The target is restriction endonuclease subunit S from Clostridium botulinum.

Target sequence: MPTDKLRFSKGTEVLIPRVGEDPMDYNHCTWLSVPGIAIGEMISVYNTEQNPLFTATMFNARLQKEFASKVEGGSVTNLYYEKLKNINVLFPSLTEQEKIAAYFEQIDYLITLHQREEILIMVSS

Starting minibinder: NEAIKEFKKEKSEYVRKVNKILKELLKTGSEKIKKLKEVIEHGFEVIENKFIDAVKKGNKKAMEAAELYLDALAYYALKKLSALLASQ

Computed backbone of the complex, before any changes:
């Protein structure tokens, strides 16, 4: 019996877009860090015991590089997923993943601080 | 070593792209953007050192992992910096 069950996030998901034939749509994997969010069935979910920020970033980087160097037609969700699974073989220990992801987190943090300073300046003037 | 030269070439291309965006963002005079530049540059240097060490040890898996880290840091930095520039 087919079912259209809603899936709910746990905060560990890497969301992989499955809909669309434009190659630019395929490199927008996202870590869904908030639990309890309903996940639509047109989005592939990659659950992993790996660091989610590390995983999503590695997937997006490799897919962007792949599409930038090649012209590929067609919408093939399974081939897209298979390419991402091959990247997983290269994953180091969780400790190493966290060291690399720390650069991503620090980038986000400094951007946030910069944007807050810009907003405060605008409000005070 | 030819593998190291190729890695450095790819890193240099990423650094050029990142610095192009940072040049515009640094016009704000922000200390946070200056620190951000330092963090990104340090990350690229750490990753290059991991690649060089992997080459010296003949560890092909570690070489491939360092290339993946390079692509990932460049992707993340370029995506976030581009979005920030577009928002100004």

All the structures and binding effects that follow are predicted by computation, and none has been measured.

Our first mutant, L36->V/Q88->M, leaves predicted binding unchanged. In the binder's second helix, L36 lies against target I107, L110 and I111, while the shorter valine reaches only L110. At the binder's tail, methionine gives up a hydrogen bond to target H114. Both losses seem tolerable, and the starting design remains the running best.

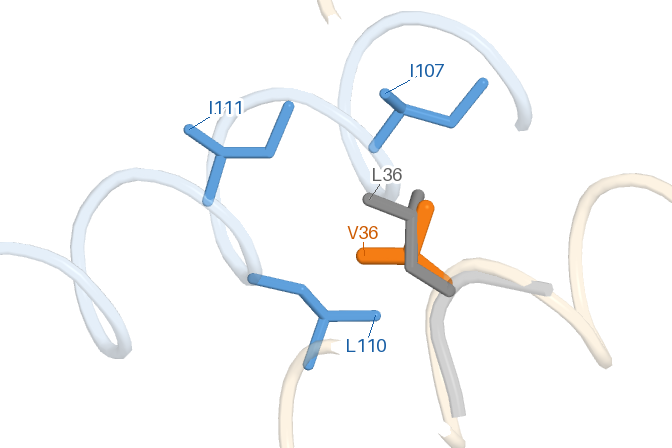
Binder L36->V beside target I107, L110 and I111, with the old side chain gray, the new one orange and target residues blue. Only one of the repeated predictions is pictured each time, with dashes for its possible hydrogen bonds; the text goes by what most predictions agree on, which may be fewer bonds.

With V46->G/A72->Q, the predicted effect is neutral. Glycine removes a marginal contact with target Y103. In the binder's third helix, A72 only grazes the target, whereas glutamine settles against target F54, T57 and M58 and hydrogen bonds to the F54 backbone. There appears to be room here, but filling it brings no evident reward.

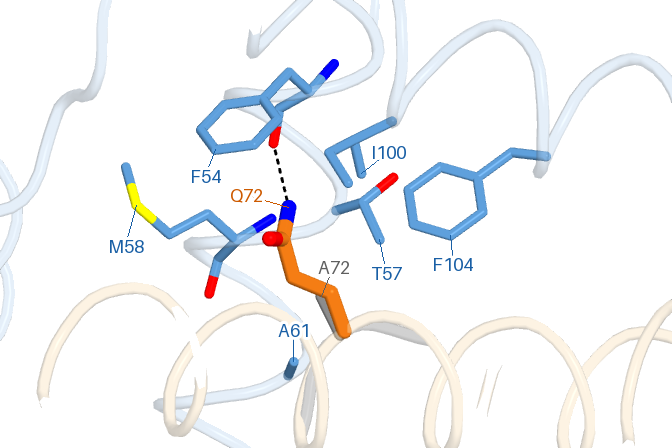
Binder A72->Q near target F54, T57 and M58.

Next, K61->Q/D71->E is predicted to bind about as well as the running best. Binder position 61 stays at the fringe, by target V89, and the longer acid at 71 preserves the salt bridges to target R62 and K65.

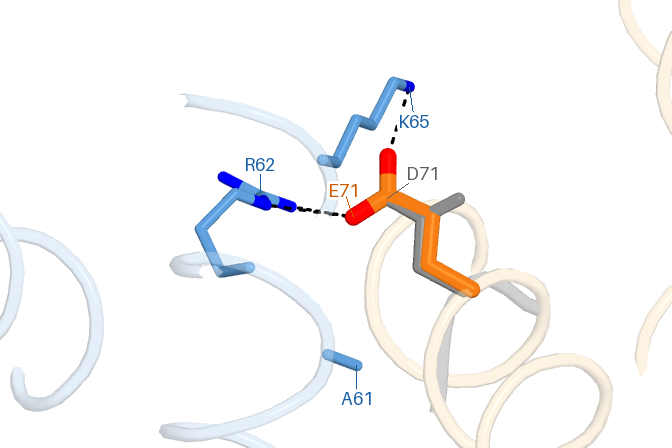
Binder D71->E with target R62 and K65.

For H42->L/A72->H, predicted binding is reduced. Leucine cannot make the hydrogen bond that binder H42, in the second helix, forms with target Y103. The new histidine hydrogen bonds to target T57 and the M58 backbone, but binder Y69 and L73 lose contact with target F54 and F104, respectively. The missing bond or crowding by the ring could be responsible.

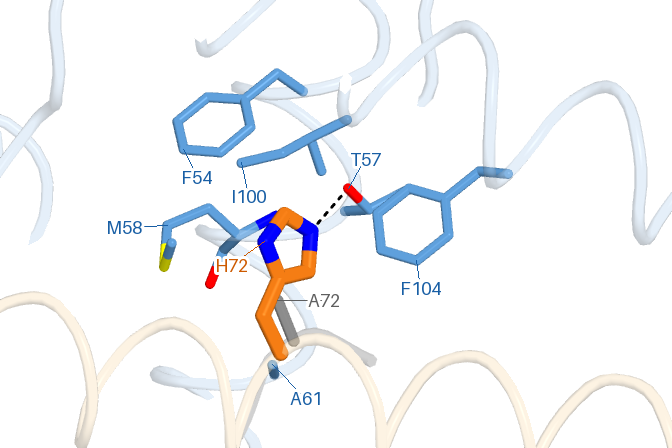
Binder A72->H among target F54, T57, M58 and F104.

Y14->E/L68->E makes no real difference to predicted binding. Binder Y14 only brushed target K65. At binder position 68, glutamate keeps target M58, lets go of L90 and turns a packing contact with R62 into a salt bridge, plausibly an even trade.

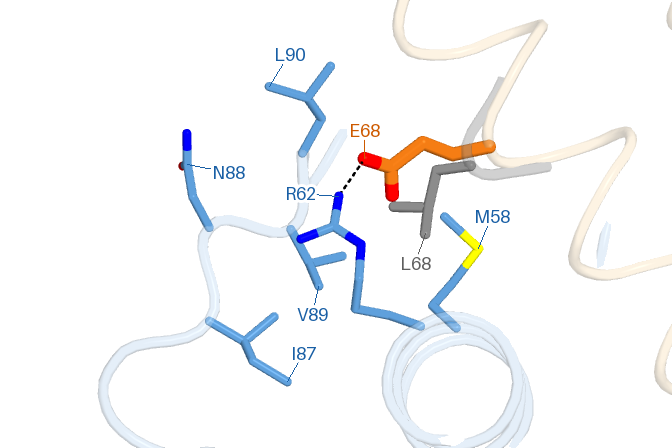
Binder L68->E near target M58, R62 and L90.

Predicted binding is also unchanged for K32->I/D71->E. Early in the second helix, isoleucine exchanges a salt bridge to target E117 for nonpolar contact with target L110, while binder E71 again keeps both of its salt bridges.

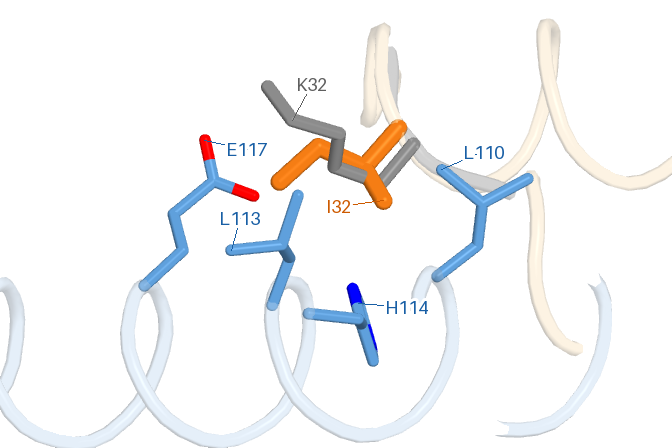
Binder K32->I beside target L110, L113, H114 and E117.

T28->S/H42->E is expected to bind much like the starting design. Serine, in the first helix, largely withdraws from target H114. Glutamate rests against target Y103 without the histidine's hydrogen bond, so that bond seems dispensable here.

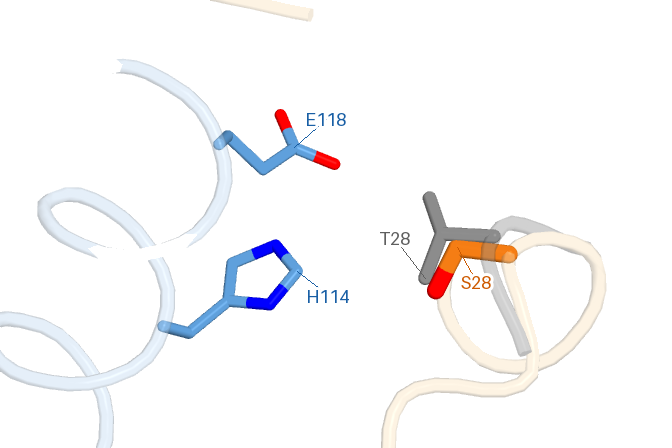
Binder T28->S near target H114 and E118.

E10->K/H42->N is predicted to bind better, and becomes the running best. The compact asparagine retains the hydrogen bond to target Y103, while lysine in the first helix abolishes a salt bridge to target K65. Nearby, binder L68 gains target F54 as a few other contacts disappear. These changes do not readily explain the gain, and we cannot credit either replacement alone.

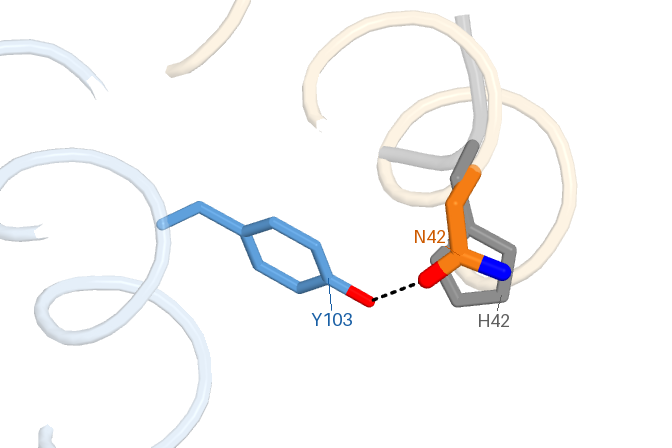
Binder H42->N beside target Y103.

On that background, K35->E/L36->N improves predicted binding and is carried forward too. Binder position 35 leans on target L110 with either charge. Asparagine at 36 loses target I111 but stays against I107 and L110, adding a hydrogen bond to the I107 backbone. An amide may suit this otherwise greasy patch because it can engage the main chain, though the charge reversal may also contribute.

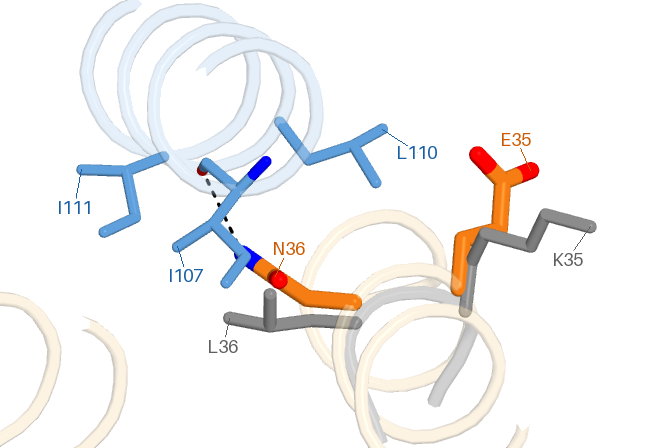
Binder K35->E/L36->N against target I107, L110 and I111.

N36->L/K61->R has a negative predicted effect. Leucine recovers target I111 but forfeits the backbone hydrogen bond, and arginine loses only a glancing contact with target L90. Since binder E35 is still present, this suggests that the asparagine matters.

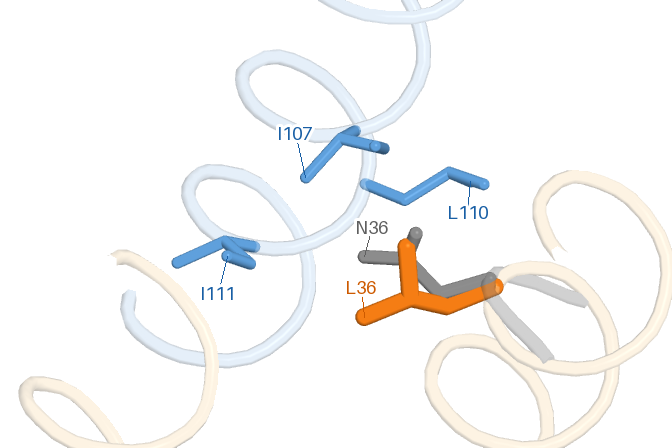
Binder N36->L with target I107, L110 and I111.

With V39->Y/L73->M, predicted binding holds level. Tyrosine in the second helix keeps target Q106 and adds Y103, while methionine in the third switches from target F104 to Y103. Gathering more side chains around that ring has no apparent benefit.

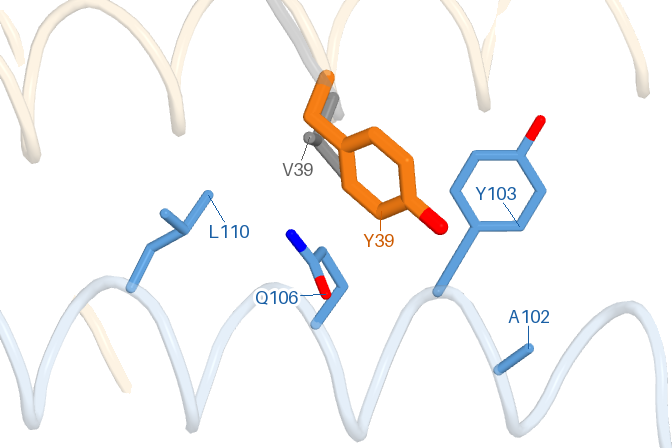
Binder V39->Y near target Y103 and Q106.

Y69->F/A72->E is expected to be neither a stronger nor a weaker binder. Phenylalanine preserves the ring's contacts with target F54, P92 and I100, but lacks the hydroxyl that bonded to target E96, which also loses its salt bridge with binder K50. Glutamate fills the space by target F54, T57, M58 and F104, perhaps compensating.

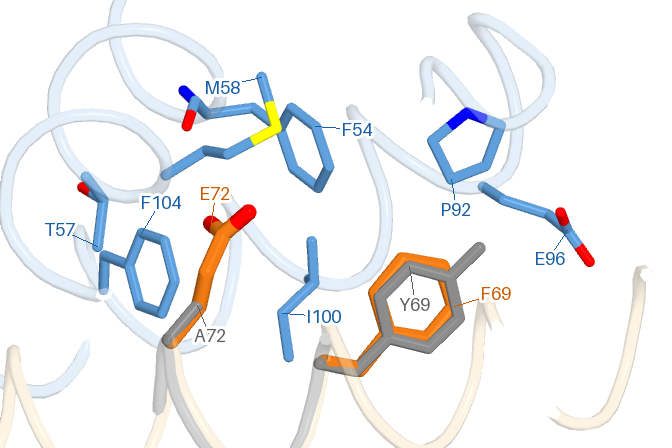
Binder Y69->F/A72->E among target F54, M58, P92, E96 and I100.

The predicted effect of Y75->L/Q88->R is negligible. In the third helix, leucine covers target N60 and A61 as tyrosine did, so a ring seems unnecessary there. The tail again sheds its hydrogen bond to target H114 at no obvious cost.

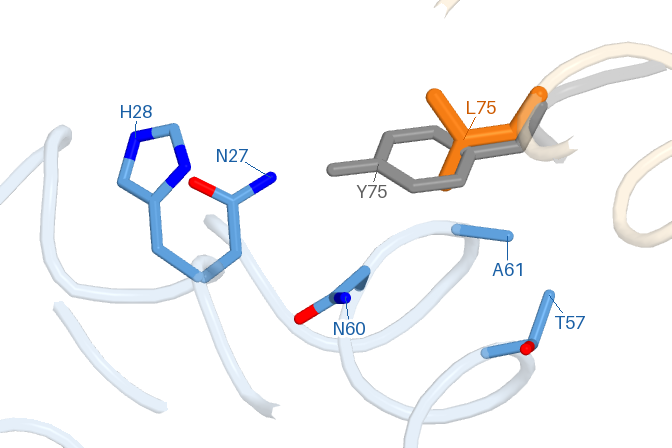
Binder Y75->L beside target N60 and A61.

L26->E/N36->L is predicted to destabilize the complex. Binder position 26, in the first helix, makes no lasting target contact either way, and leucine at 36 again removes the bond to the target I107 backbone. Two mutants now pair this reversal with different peripheral replacements and both fare worse, strengthening the case for asparagine.

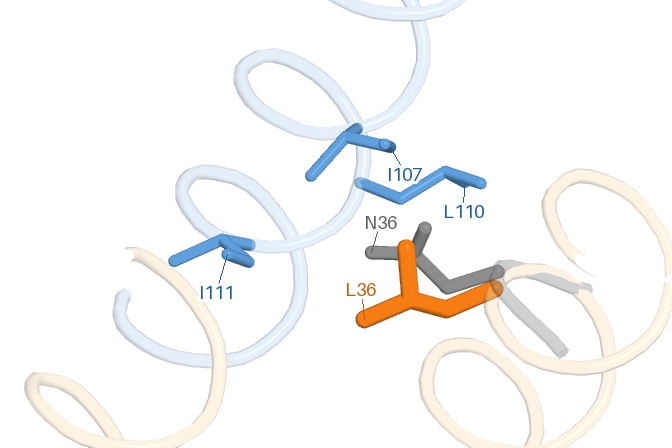
Binder N36->L against target I107, L110 and I111.

For K32->T/G43->W, predicted binding is unchanged. Threonine adds hydrogen bonds to target E117, and tryptophan spreads from the second helix over target Y103, Q106 and I107. However, binder N36 loses its hold on I107, hydrogen bond included, so gains and losses may cancel.

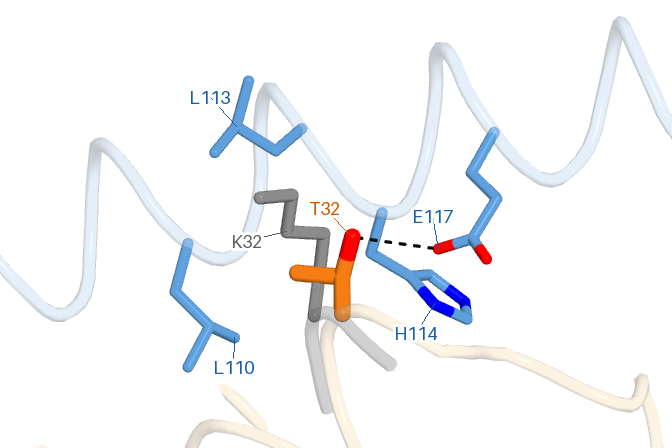
Binder K32->T near target L113, H114 and E117.

Y69->L/A72->F is expected to be a far weaker binder. Phenylalanine presses into the site lined by target F54, T57, M58 and F104. Leucine abandons the tyrosine's contacts with target F54, P92 and E96, lying instead on I100, Y103 and F104. The whole binder shifts, and its S30 and I33 come away from target H114. A bulky ring at 72 may act as a wedge, though losing the ring at 69 could matter as much.

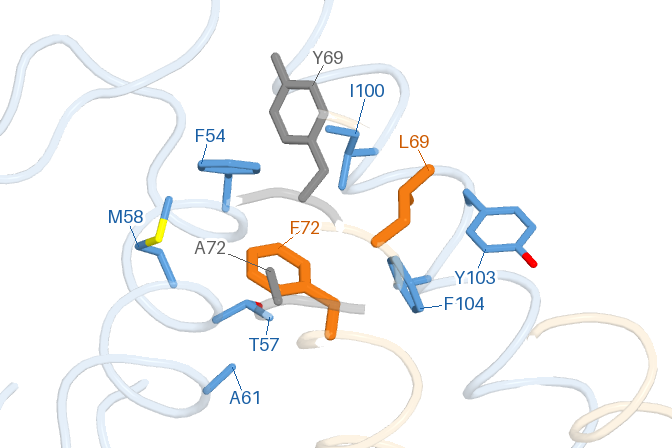
Binder Y69->L/A72->F among target F54, M58, I100, Y103 and F104.

The best design overall carries E10->K/K35->E/L36->N/H42->N, and is predicted to bind far better than the start, with a confidently modelled interface.

Final sequence: NEAIKEFKKKKSEYVRKVNKILKELLKTGSEKIKENKEVIENGFEVIENKFIDAVKKGNKKAMEAAELYLDALAYYALKKLSALLASQ

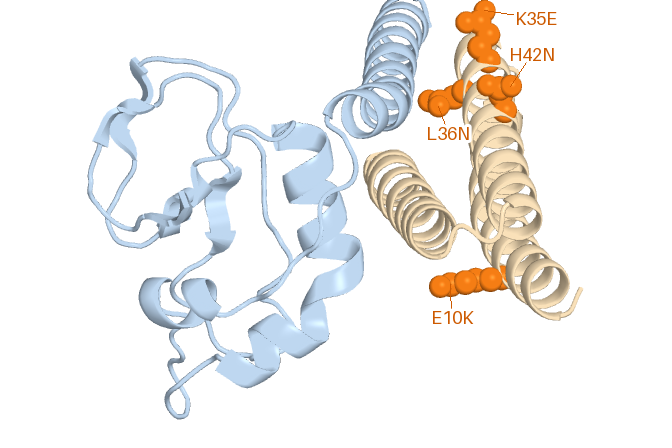
The final complex, with the target pale blue, the binder pale orange and the side chains that differ from the start as orange spheres.

So what does this target want? The predictions favor a binder whose second and third helices cover its hydrophobic surface. Binder L68, Y69, L73 and Y76 cover the region around target F54 and F104, while binder I33, I40, L81 and L84 follow the target helix from I107 to H114. Binder K50, D71 and K80 add salt bridges to target E96, R62 and D108, respectively. Many of these positions were never varied, so their roles rest on the modelled contacts.

The best-supported preference is asparagine at binder position 36, reaching the target backbone. The predictions also favor a small polar residue, asparagine, at 42, with lysine at 10 and glutamate at 35, although their separate contributions are unknown. They accept either tyrosine or phenylalanine at 69, either acid at 71, and alanine or a flexible polar side chain at 72. They argue against returning to leucine at 36 and, with the caution that the replacements came in pairs, against rigid rings at 72 and leucine at 42 or 69.